Student: The target is the metal-binding protein-like protein from Ferroglobus.

Target sequence: MQQSKNKKDFFPRFSPEFLRSIGMFQKPKLPKVDVSEEELLEDLNRYVDFALKLGCEDAKIIPATMVRVDERLRLKCRISMCHHYNNCANCPPHSPTVEEMKKIIPMYRYAIVIKRNVEPKEEFVDPKEDIDIARHYRKNMEIVGLLEAQAFSDGYYFAMGFAGGSCQHALCMMQECNVLRGKRCRFVLKARPAMEAVGIDVMHLALKLGWEVYPVRARPIPPEEFPCAKTFGIVFVH

Starting minibinder: MEFEVSVSESSDDEVDVDVYSYFEYYGDYMNLDVPKSIKSKEELKDFIWKYAKWGGYFSDDEEDDVDELTDEVWDKLN

In silico complex, binder last:
């Protein structure tokens, strides 16, 4: 079969049947307040396995305190004149602040960090159309949202995910954010702030994990000079 | 999949519709901002397709579910 069907705007979503076939979303469990380290790590290892089955290149359990936050990331959002600045509830200045994240992150013991390849990397490093980027961020948000929901279903009721890119771009077709209009979010189970939108230093985290990461610049870079493109996500579990 | 559909808000230009879907212990949700300018079920289906695919709610192989949802939303709006 020719691999070159015309560009598809969308990756298929994970069907509920598929999710159950890999062991997700079985019977929900009671809330966990005082979970043992052993039980928590068993569940975290299950979430790593789920991430891999959902197509992540890698996933790792980390202590939550490994995550650094930096106000310069939110400054870059404001200064770069990002289209989503002040236009989406999950973007600055509306997204959680670095000061809030500094208080919240230590309340967690562990998180799951994921990375997914962008293939072909040209769609990320040198995008020709906005749709090329959107489908990769949509899939990233789907995976983050599913892992968060799985953790919630297992009794980790504070589980909270952060993804990459803008949910306004990836999910809402650049439409006006409903939350900022005083309405319900269109896709509340998937729409999440980008890690950078809450000040999480993704570059630092990826490098600590031994992952290759390359900054994507505003100007195009020849694809042959850029060895890989990735999307990242994190789910704080307990 | 099983759907639960309800109108959550109505304004001059659009009707907001909550859509819950269920499959055993899995659930999904979207809120549709349905333009009041939509005057036919065929237009509604095209809107739901485009809207839901951007949000990752349906895949191309789920057209029968989109037809069922379209019928339920149409009945709520009319």
């Amino acid at each position: 079969m020719q691999q070159s069907k015309n560009k598809k705007d969308f990756f298929p979503r994970f069907s509920p049947e598929f999710l159950r076939s890999i062991g997700m979303f079985q019977k929900p469990k009671l809330p966990k307040v005082d979970v043992s380290e052993e039980e928590l790590l068993e569940d975290l290892n299950r979430y790593v396995d789920f991430a891999l089955k959902l197509g992540c290149e890698d996933a790792k359990i980390i202590p939550a305190t490994m995550v650094r936050v930096d106000e310069r990331l939110r400054l870059k959002c404001r200064i770069s004149m990002c289209h989503h600045y002040n236009n989406c509830a999950n973007c600055p200045p509306h997204s959680p602040t670095v000061e809030e994240m500094k208080k919240i992150i230590p309340m967690y013991r562990y998180a799951i960090v994921i990375k997914r390849n962008v293939e072909p990397k040209e769609e990320f490093v040198d995008p020709k159309e906005d749709i090329d980027i959107a489908r990769h961020y949509r899939k990233n948000m789907e995976i983050v949202g599913l892992l968060e929901a799985q953790a919630f279903s297992d009794g980790y009721y504070f589980a909270m995910g952060f993804a990459g890119g803008s949910c306004q771009h990836a999910l809402c077709m650049m439409q006006e954010c409903n939350v900022l209009r005083g309405k319900r979010c269109r896709f509340v189970l998937k729409a999440r702030p980008a890690m950078e939108a809450v000040g999480i230093d993704v570059m630092h985290l990826a490098l600590k994990l031994g992952w290759e990461v390359y900054p994507v610049r505003a100007r195009p870079i020849p694809p042959e000079e850029f060895p890989c493109a990735k999307t990242f996500g994190i789910v704080f579990v307990h | 999949m099983e759907f639960e559909v309800s109108v959550s808000e109505s304004s001059d230009d659009e009707v907001d519709v909550d859509v819950y879907s269920y499959f055993e212990y899995y659930g999904d949700y979207m809120n549709l901002d349905v333009p009041k300018s939509i005057k036919s079920k065929e237009e509604l289906k095209d809107f739901i397709w485009k809207y839901a695919k951007w949000g990752g709610y349906f895949s191309d192989d789920e057209e029968d579910d989109v037809d069922e949802l379209t019928d339920e939303v149409w009945d709520k709006l009319n």

Tutor: Every structure and binding effect we discuss is computed, and none is measured.

Student: The binder's loop residue E62 forms a salt bridge with target R13. What does E62R do?

Tutor: Computed binding goes down. R62 pairs with target E17 instead, and binder S59 loses its hold on target P12 and R13. An acid probably suits this spot better because it complements the positive R13.

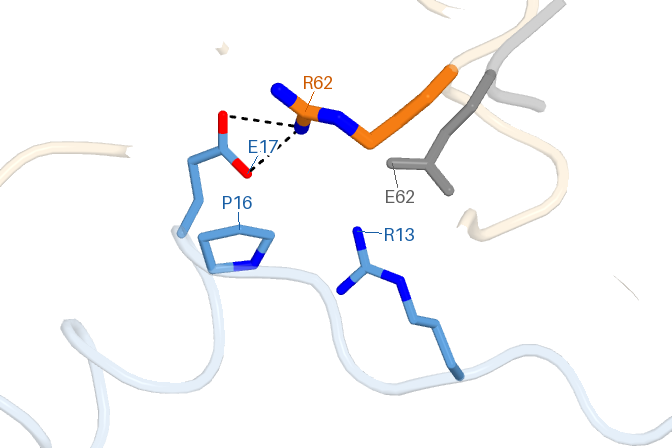
E62R near target R13, P16 and E17, with the old side chain gray, the new one orange and target residues blue. Throughout, dashed lines are the polar contacts of just the one model drawn; the text goes by what most predictions agree on, which may be fewer bonds.

Student: W54, in the binder's first helix, rests against target F10, R138 and M173, and its backbone hydrogen-bonds to R138. What about W54D?

Tutor: That mutant is predicted to bind more weakly. D54 keeps the backbone bond but packs only against M173. A short, charged side chain seems a poor substitute for a broad ring on this largely nonpolar patch.

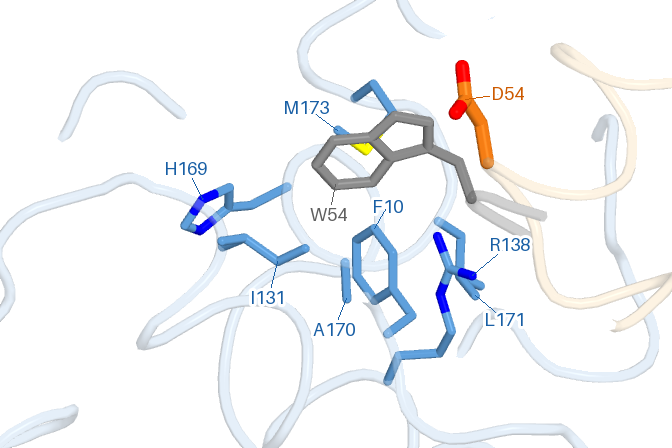
W54D with target F10, R138 and M173.

Student: Binder Y51 lies against target R186 and F187 and hydrogen-bonds to R186, while G55 grazes target L171, F187 and K190. How do Y51E and G55F fare together?

Tutor: They are predicted to destabilize the complex greatly. F55 meets target L171, C172, M173 and F187, but E51 gives up the tyrosine's contacts and only brushes target Q175. The lost ring, crowding at 55, or both could be responsible.

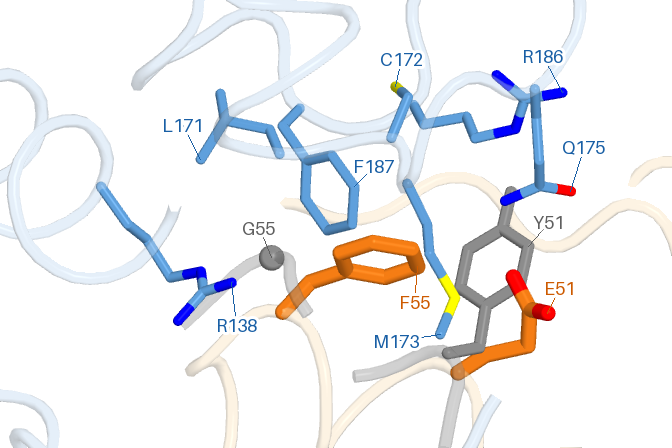
Y51E and G55F among target L171, M173, R186 and F187.

Student: Binder D18 makes a salt bridge with target R184, and the loop residue Y25 sits on target Q26, K27 and P28. What happens with D18E plus Y25Q?

Tutor: Computed binding falls. E18 preserves the salt bridge, while Q25 shifts to target F25 and P28. Losing the aromatic surface is a plausible cause, though this pair alone cannot separate the mutations.

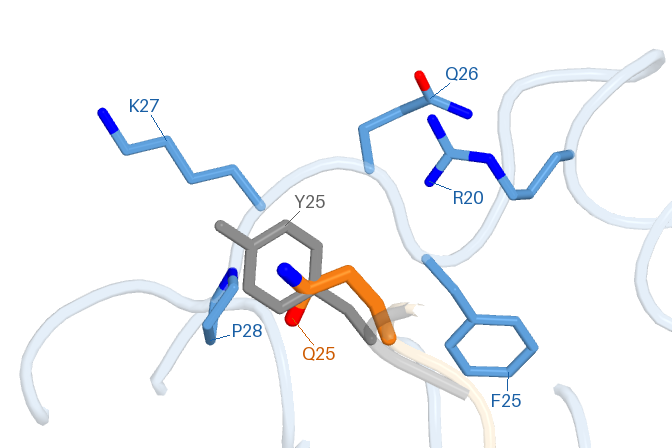
Y25Q beside target F25, Q26, K27 and P28.

Student: F23, on the binder's second strand, contacts target P16, E17 and R20. Does F23I change anything?

Tutor: Predicted binding stays about the same, so the starting design remains the current lead. I23 touches only P16, which suggests that the ring's contacts with E17 and R20 contribute little.

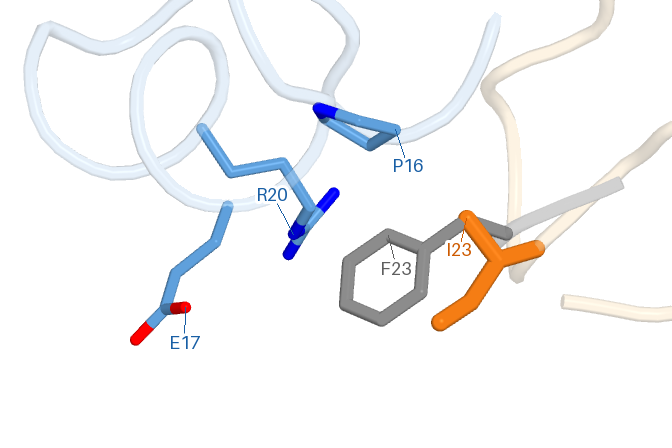
F23I next to target P16, E17 and R20.

Student: Binder G55 lies just within reach of target L171, F187 and K190, and Y57 bonds through its backbone to target R13. What of G55D with Y57M?

Tutor: This mutant is predicted to bind far more weakly. D55 gains packing with F187 and a salt bridge with K190, and M57 keeps the backbone bond, although binder S59 loses its bond to R13. The contacts hardly explain so large a drop; burying a charge where glycine sat may be costly.

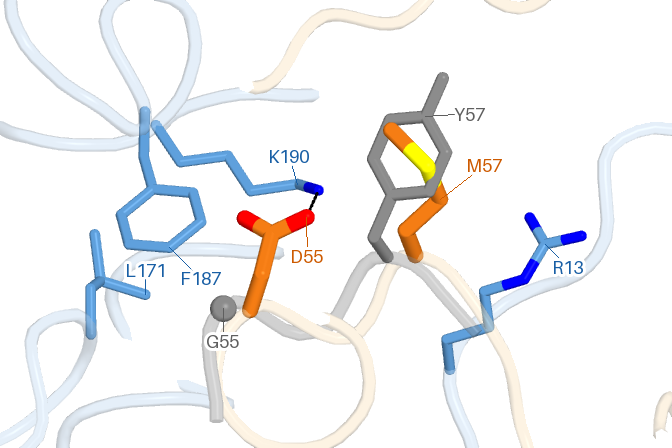
G55D and Y57M with target R13, L171, F187 and K190.

Student: The binder's loop residue F58 only skims target R13. How does F58N do?

Tutor: It is predicted to destabilize the complex. N58 makes glancing contacts along target R13 to P16, and binder S59 again loses its bond to R13. The phenylalanine may support the shape of the binder's own loop.

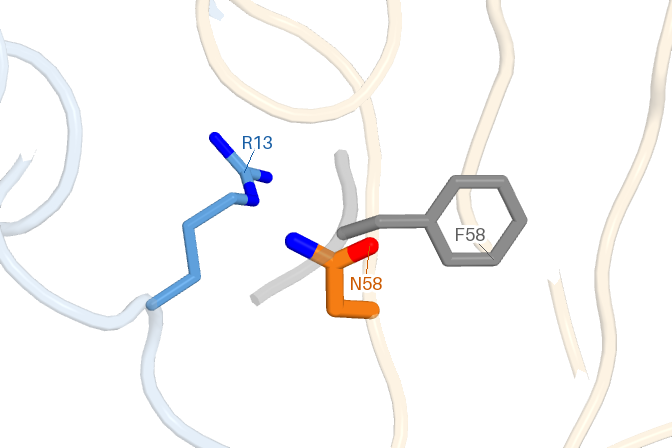
F58N near target R13.

Student: And Y25Q alone, replacing the binder ring that covers target Q26, K27 and P28?

Tutor: Computed binding drops. Q25 keeps K27 and P28 but trades Q26 for target F25. A flat ring probably covers this loop better than a flexible amide, and this mutation could account for the earlier result with D18E.

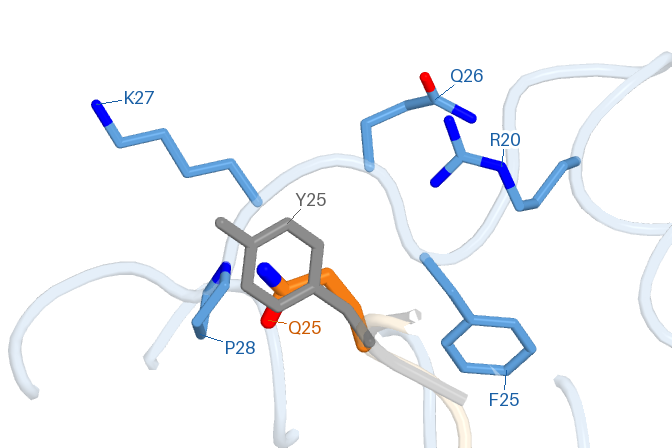
Y25Q alongside target F25, Q26, K27 and P28.

Student: Suppose that same tyrosine changes by Y25W, together with G55V at the glycine bordering target L171, F187 and K190?

Tutor: The prediction is much weaker binding. W25 retains the tyrosine's partners, and V55 presses against L171 and F187, while binder K50 loses target M173 and binder S59 its bond to target R13. I suspect that bulk at 55 displaces the helix, but neither mutation is isolated.

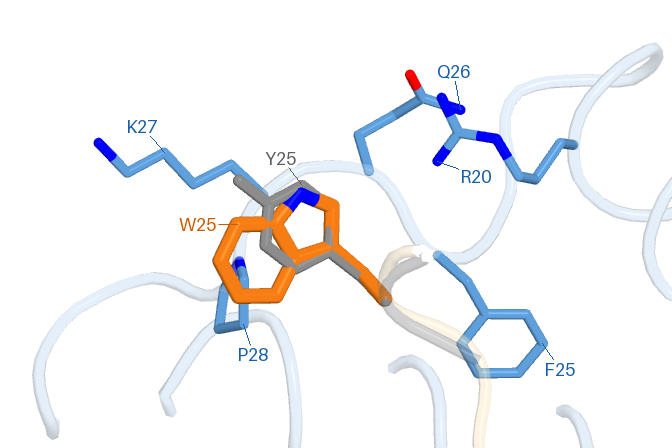
Y25W with target Q26, K27 and P28.

Student: Binder Y57 has that backbone hydrogen bond to target R13. What follows from Y57A?

Tutor: Computed binding is essentially unchanged, and the mutation is not kept. Alanine makes the same backbone bond, so the ring appears dispensable.

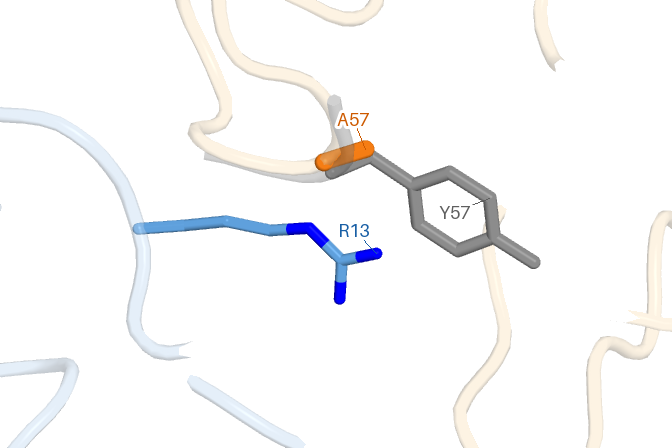
Y57A beside target R13.

Student: Back to binder W54, which leans on target F10, R138 and M173. What does W54Y do?

Tutor: It is predicted to stabilize the complex, and this mutant becomes the current lead. Y54 keeps those partners, adds target I131, A170, L171 and C172, and hydrogen-bonds to the backbone of target H169. Tyrosine likely fits because it combines a slimmer aromatic ring with a hydroxyl at its tip. The gain comes despite binder Y51 letting go of target R186, and binder D28 losing its salt bridge with target K190.

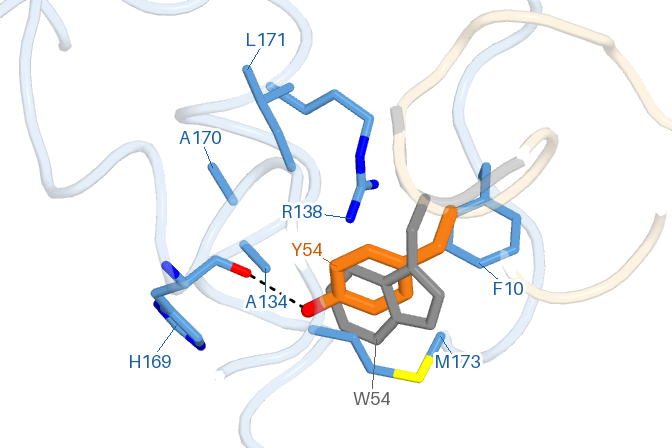
W54Y among target F10, R138, H169, A170, L171 and M173.

Student: Binder F23 still touches target P16, E17 and R20, and the loop residue G56 has faint contact with target R13, R138 and K190. What if the current lead takes F23I and G56E?

Tutor: Computed binding goes down sharply. I23 keeps only P16. E56 forms salt bridges with target R138 and K139 but sits near the target's negative E142, and binder G55 loses a backbone bond to K190. Since F23I was neutral in the starting design, G56E is the likelier cause, perhaps through repulsion or lost backbone flexibility.

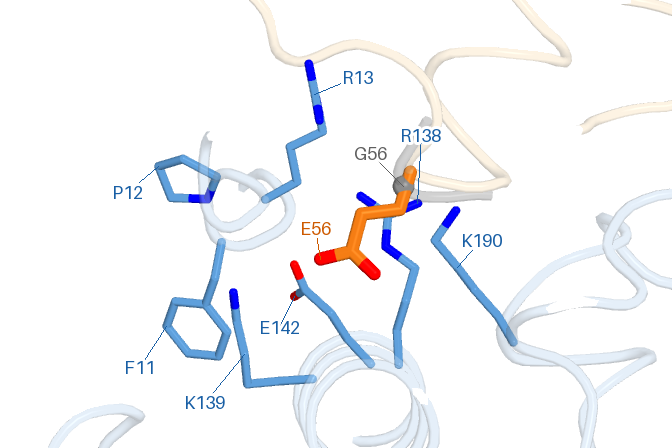
G56E near target R13, R138, K139 and E142.

Student: With binder Y25 on target Q26, K27 and P28, and E62 paired with target R13, how about Y25H plus E62L?

Tutor: That combination is predicted to destabilize the complex severely. H25 touches the same residues, but L62 finds no lasting partner. The missing salt bridge and the smaller ring may both contribute.

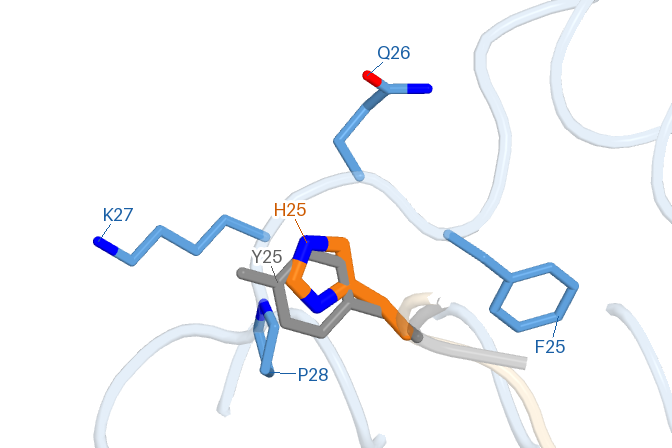
Y25H against target Q26, K27 and P28.

Student: On the binder's third strand, D28 now only grazes target L189 and K190, while D33 hydrogen-bonds to target N178 and forms a salt bridge with R186. What do D28E and D33N give?

Tutor: The mutant is predicted to bind more tightly, so both mutations join W54Y in the current lead. N33 hydrogen-bonds to N178 and R186, E28 remains peripheral, and binder Y26 picks up target L146. A neutral amide seems sufficient at 33, but the contacts do not reveal which mutation helps.

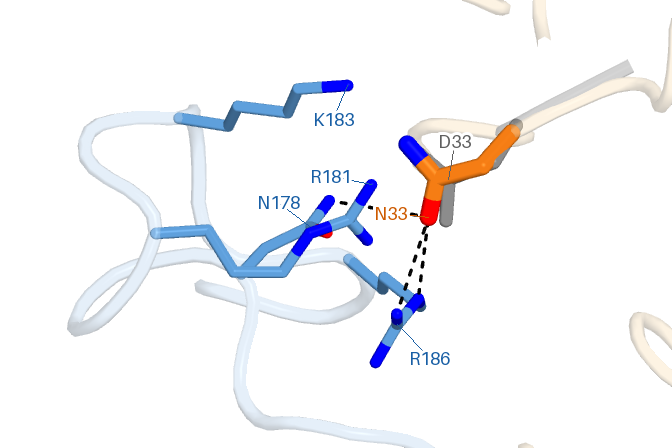
D33N with target N178 and R186.

Student: Binder Y54 nestles against target F10 and A170 through M173, bonding to H169 and R138. What about Y54M?

Tutor: Weaker binding is predicted. M54 retains just the M173 packing and the backbone bond to R138. Hydrophobic character alone apparently cannot replace the ring and its hydroxyl.

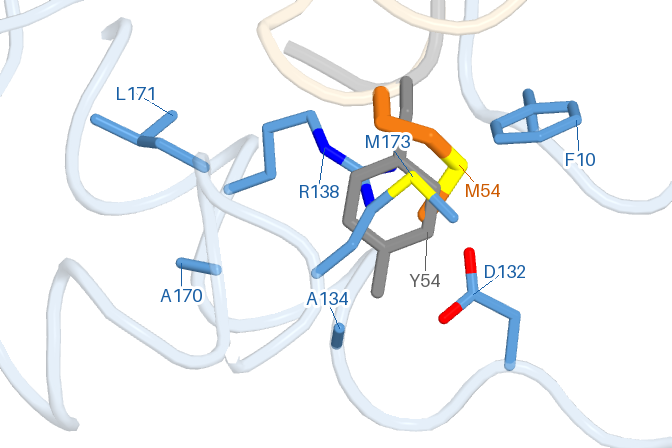
Y54M amid target F10, R138, L171 and M173.

Student: Y29, on the binder's third strand, lies across target V188 and L189. How does Y29W turn out?

Tutor: Computed binding declines. W29 has the same partners, while binder N31 loses its hydrogen bond to target N178 and binder D18 its packing with target R184. The larger ring may nudge the strands out of position.

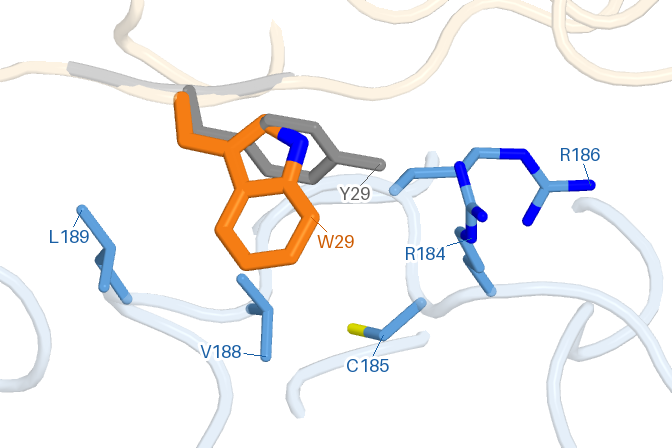
Y29W beside target R184, V188 and L189.

Student: Binder G55 bonds through its backbone to target K190, and S59 touches target P12 and hydrogen-bonds to the R13 backbone. What comes of G55S with S59E?

Tutor: The pair is predicted to destabilize the complex. S55 keeps its bond and adds target F187, but binder Y54 loses target C172. E59 merely rests against R13, without the serine's hydrogen bond or P12 contact. Either mutation could be the cause.

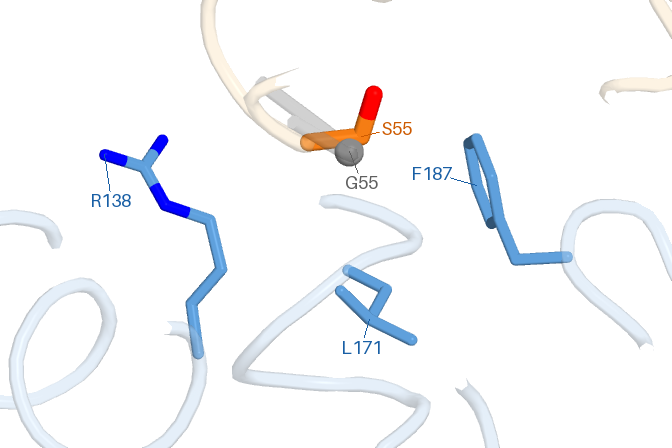
G55S near target R138, L171 and F187.

Student: And Y54R, where the binder's tyrosine contacts target F10 and A170 through M173 and bonds to H169 and R138?

Tutor: It is predicted to bind more weakly. R54 hydrogen-bonds to the backbones of H169 and A170 and still touches L171 and M173, but it loses F10 and brings a positive charge close to R138. Hydrogen bonds probably cannot offset that repulsion and the missing ring.

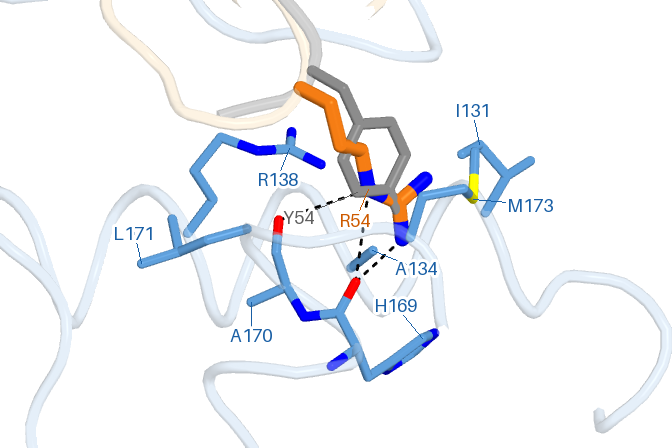
Y54R with target R138, H169, A170, L171 and M173.

Student: Which design comes out best overall?

Tutor: The one carrying D28E, D33N and W54Y. It is predicted to bind far more tightly than the starting design, and its interface is modelled with confidence.

Final sequence: MEFEVSVSESSDDEVDVDVYSYFEYYGEYMNLNVPKSIKSKEELKDFIWKYAKYGGYFSDDEEDDVDELTDEVWDKLN

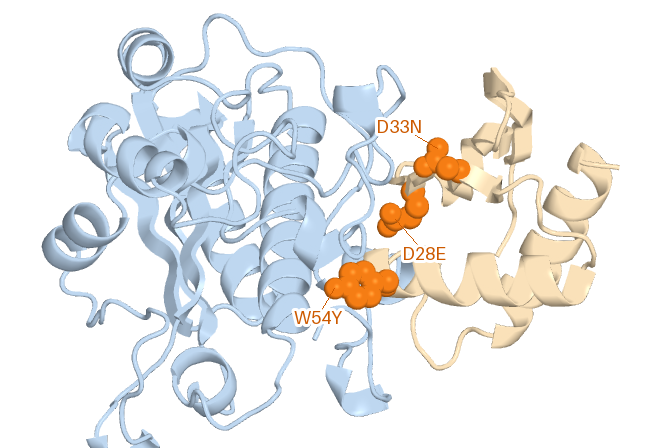
The whole final complex, with the target pale blue, the binder pale orange and the side chains from D28E, D33N and W54Y as orange spheres.

Student: So what does this target want from a binder?

Tutor: The predictions favor an aromatic ring at binder position 54, with tyrosine the best of those tried, packing against target F10 and A170 through M173 and bonding to the H169 backbone. They also favor the binder's tyrosines at 25 and 29, phenylalanine at 58, and an acid at 62 facing target R13. Binder E28 and N33 are favored as a pair. Keeping the binder's Y51, G55, G56 and S59 looks prudent, though that evidence comes from double mutants.

In the modelled interface, binder acids E14, D16 and D18 also meet target R181, K183 and R184, binder Y26 and M30 cover nonpolar patches, and binder N31 pairs backbone to backbone with target R186, though none of these is varied alone. Binder positions 23 and 57 tolerate isoleucine and alanine, respectively.

The predictions argue against charged side chains at 54, reversed charge at 62, a larger ring at 29 and, probably, added bulk at 55 or 56, even when it brings new packing or salt bridges.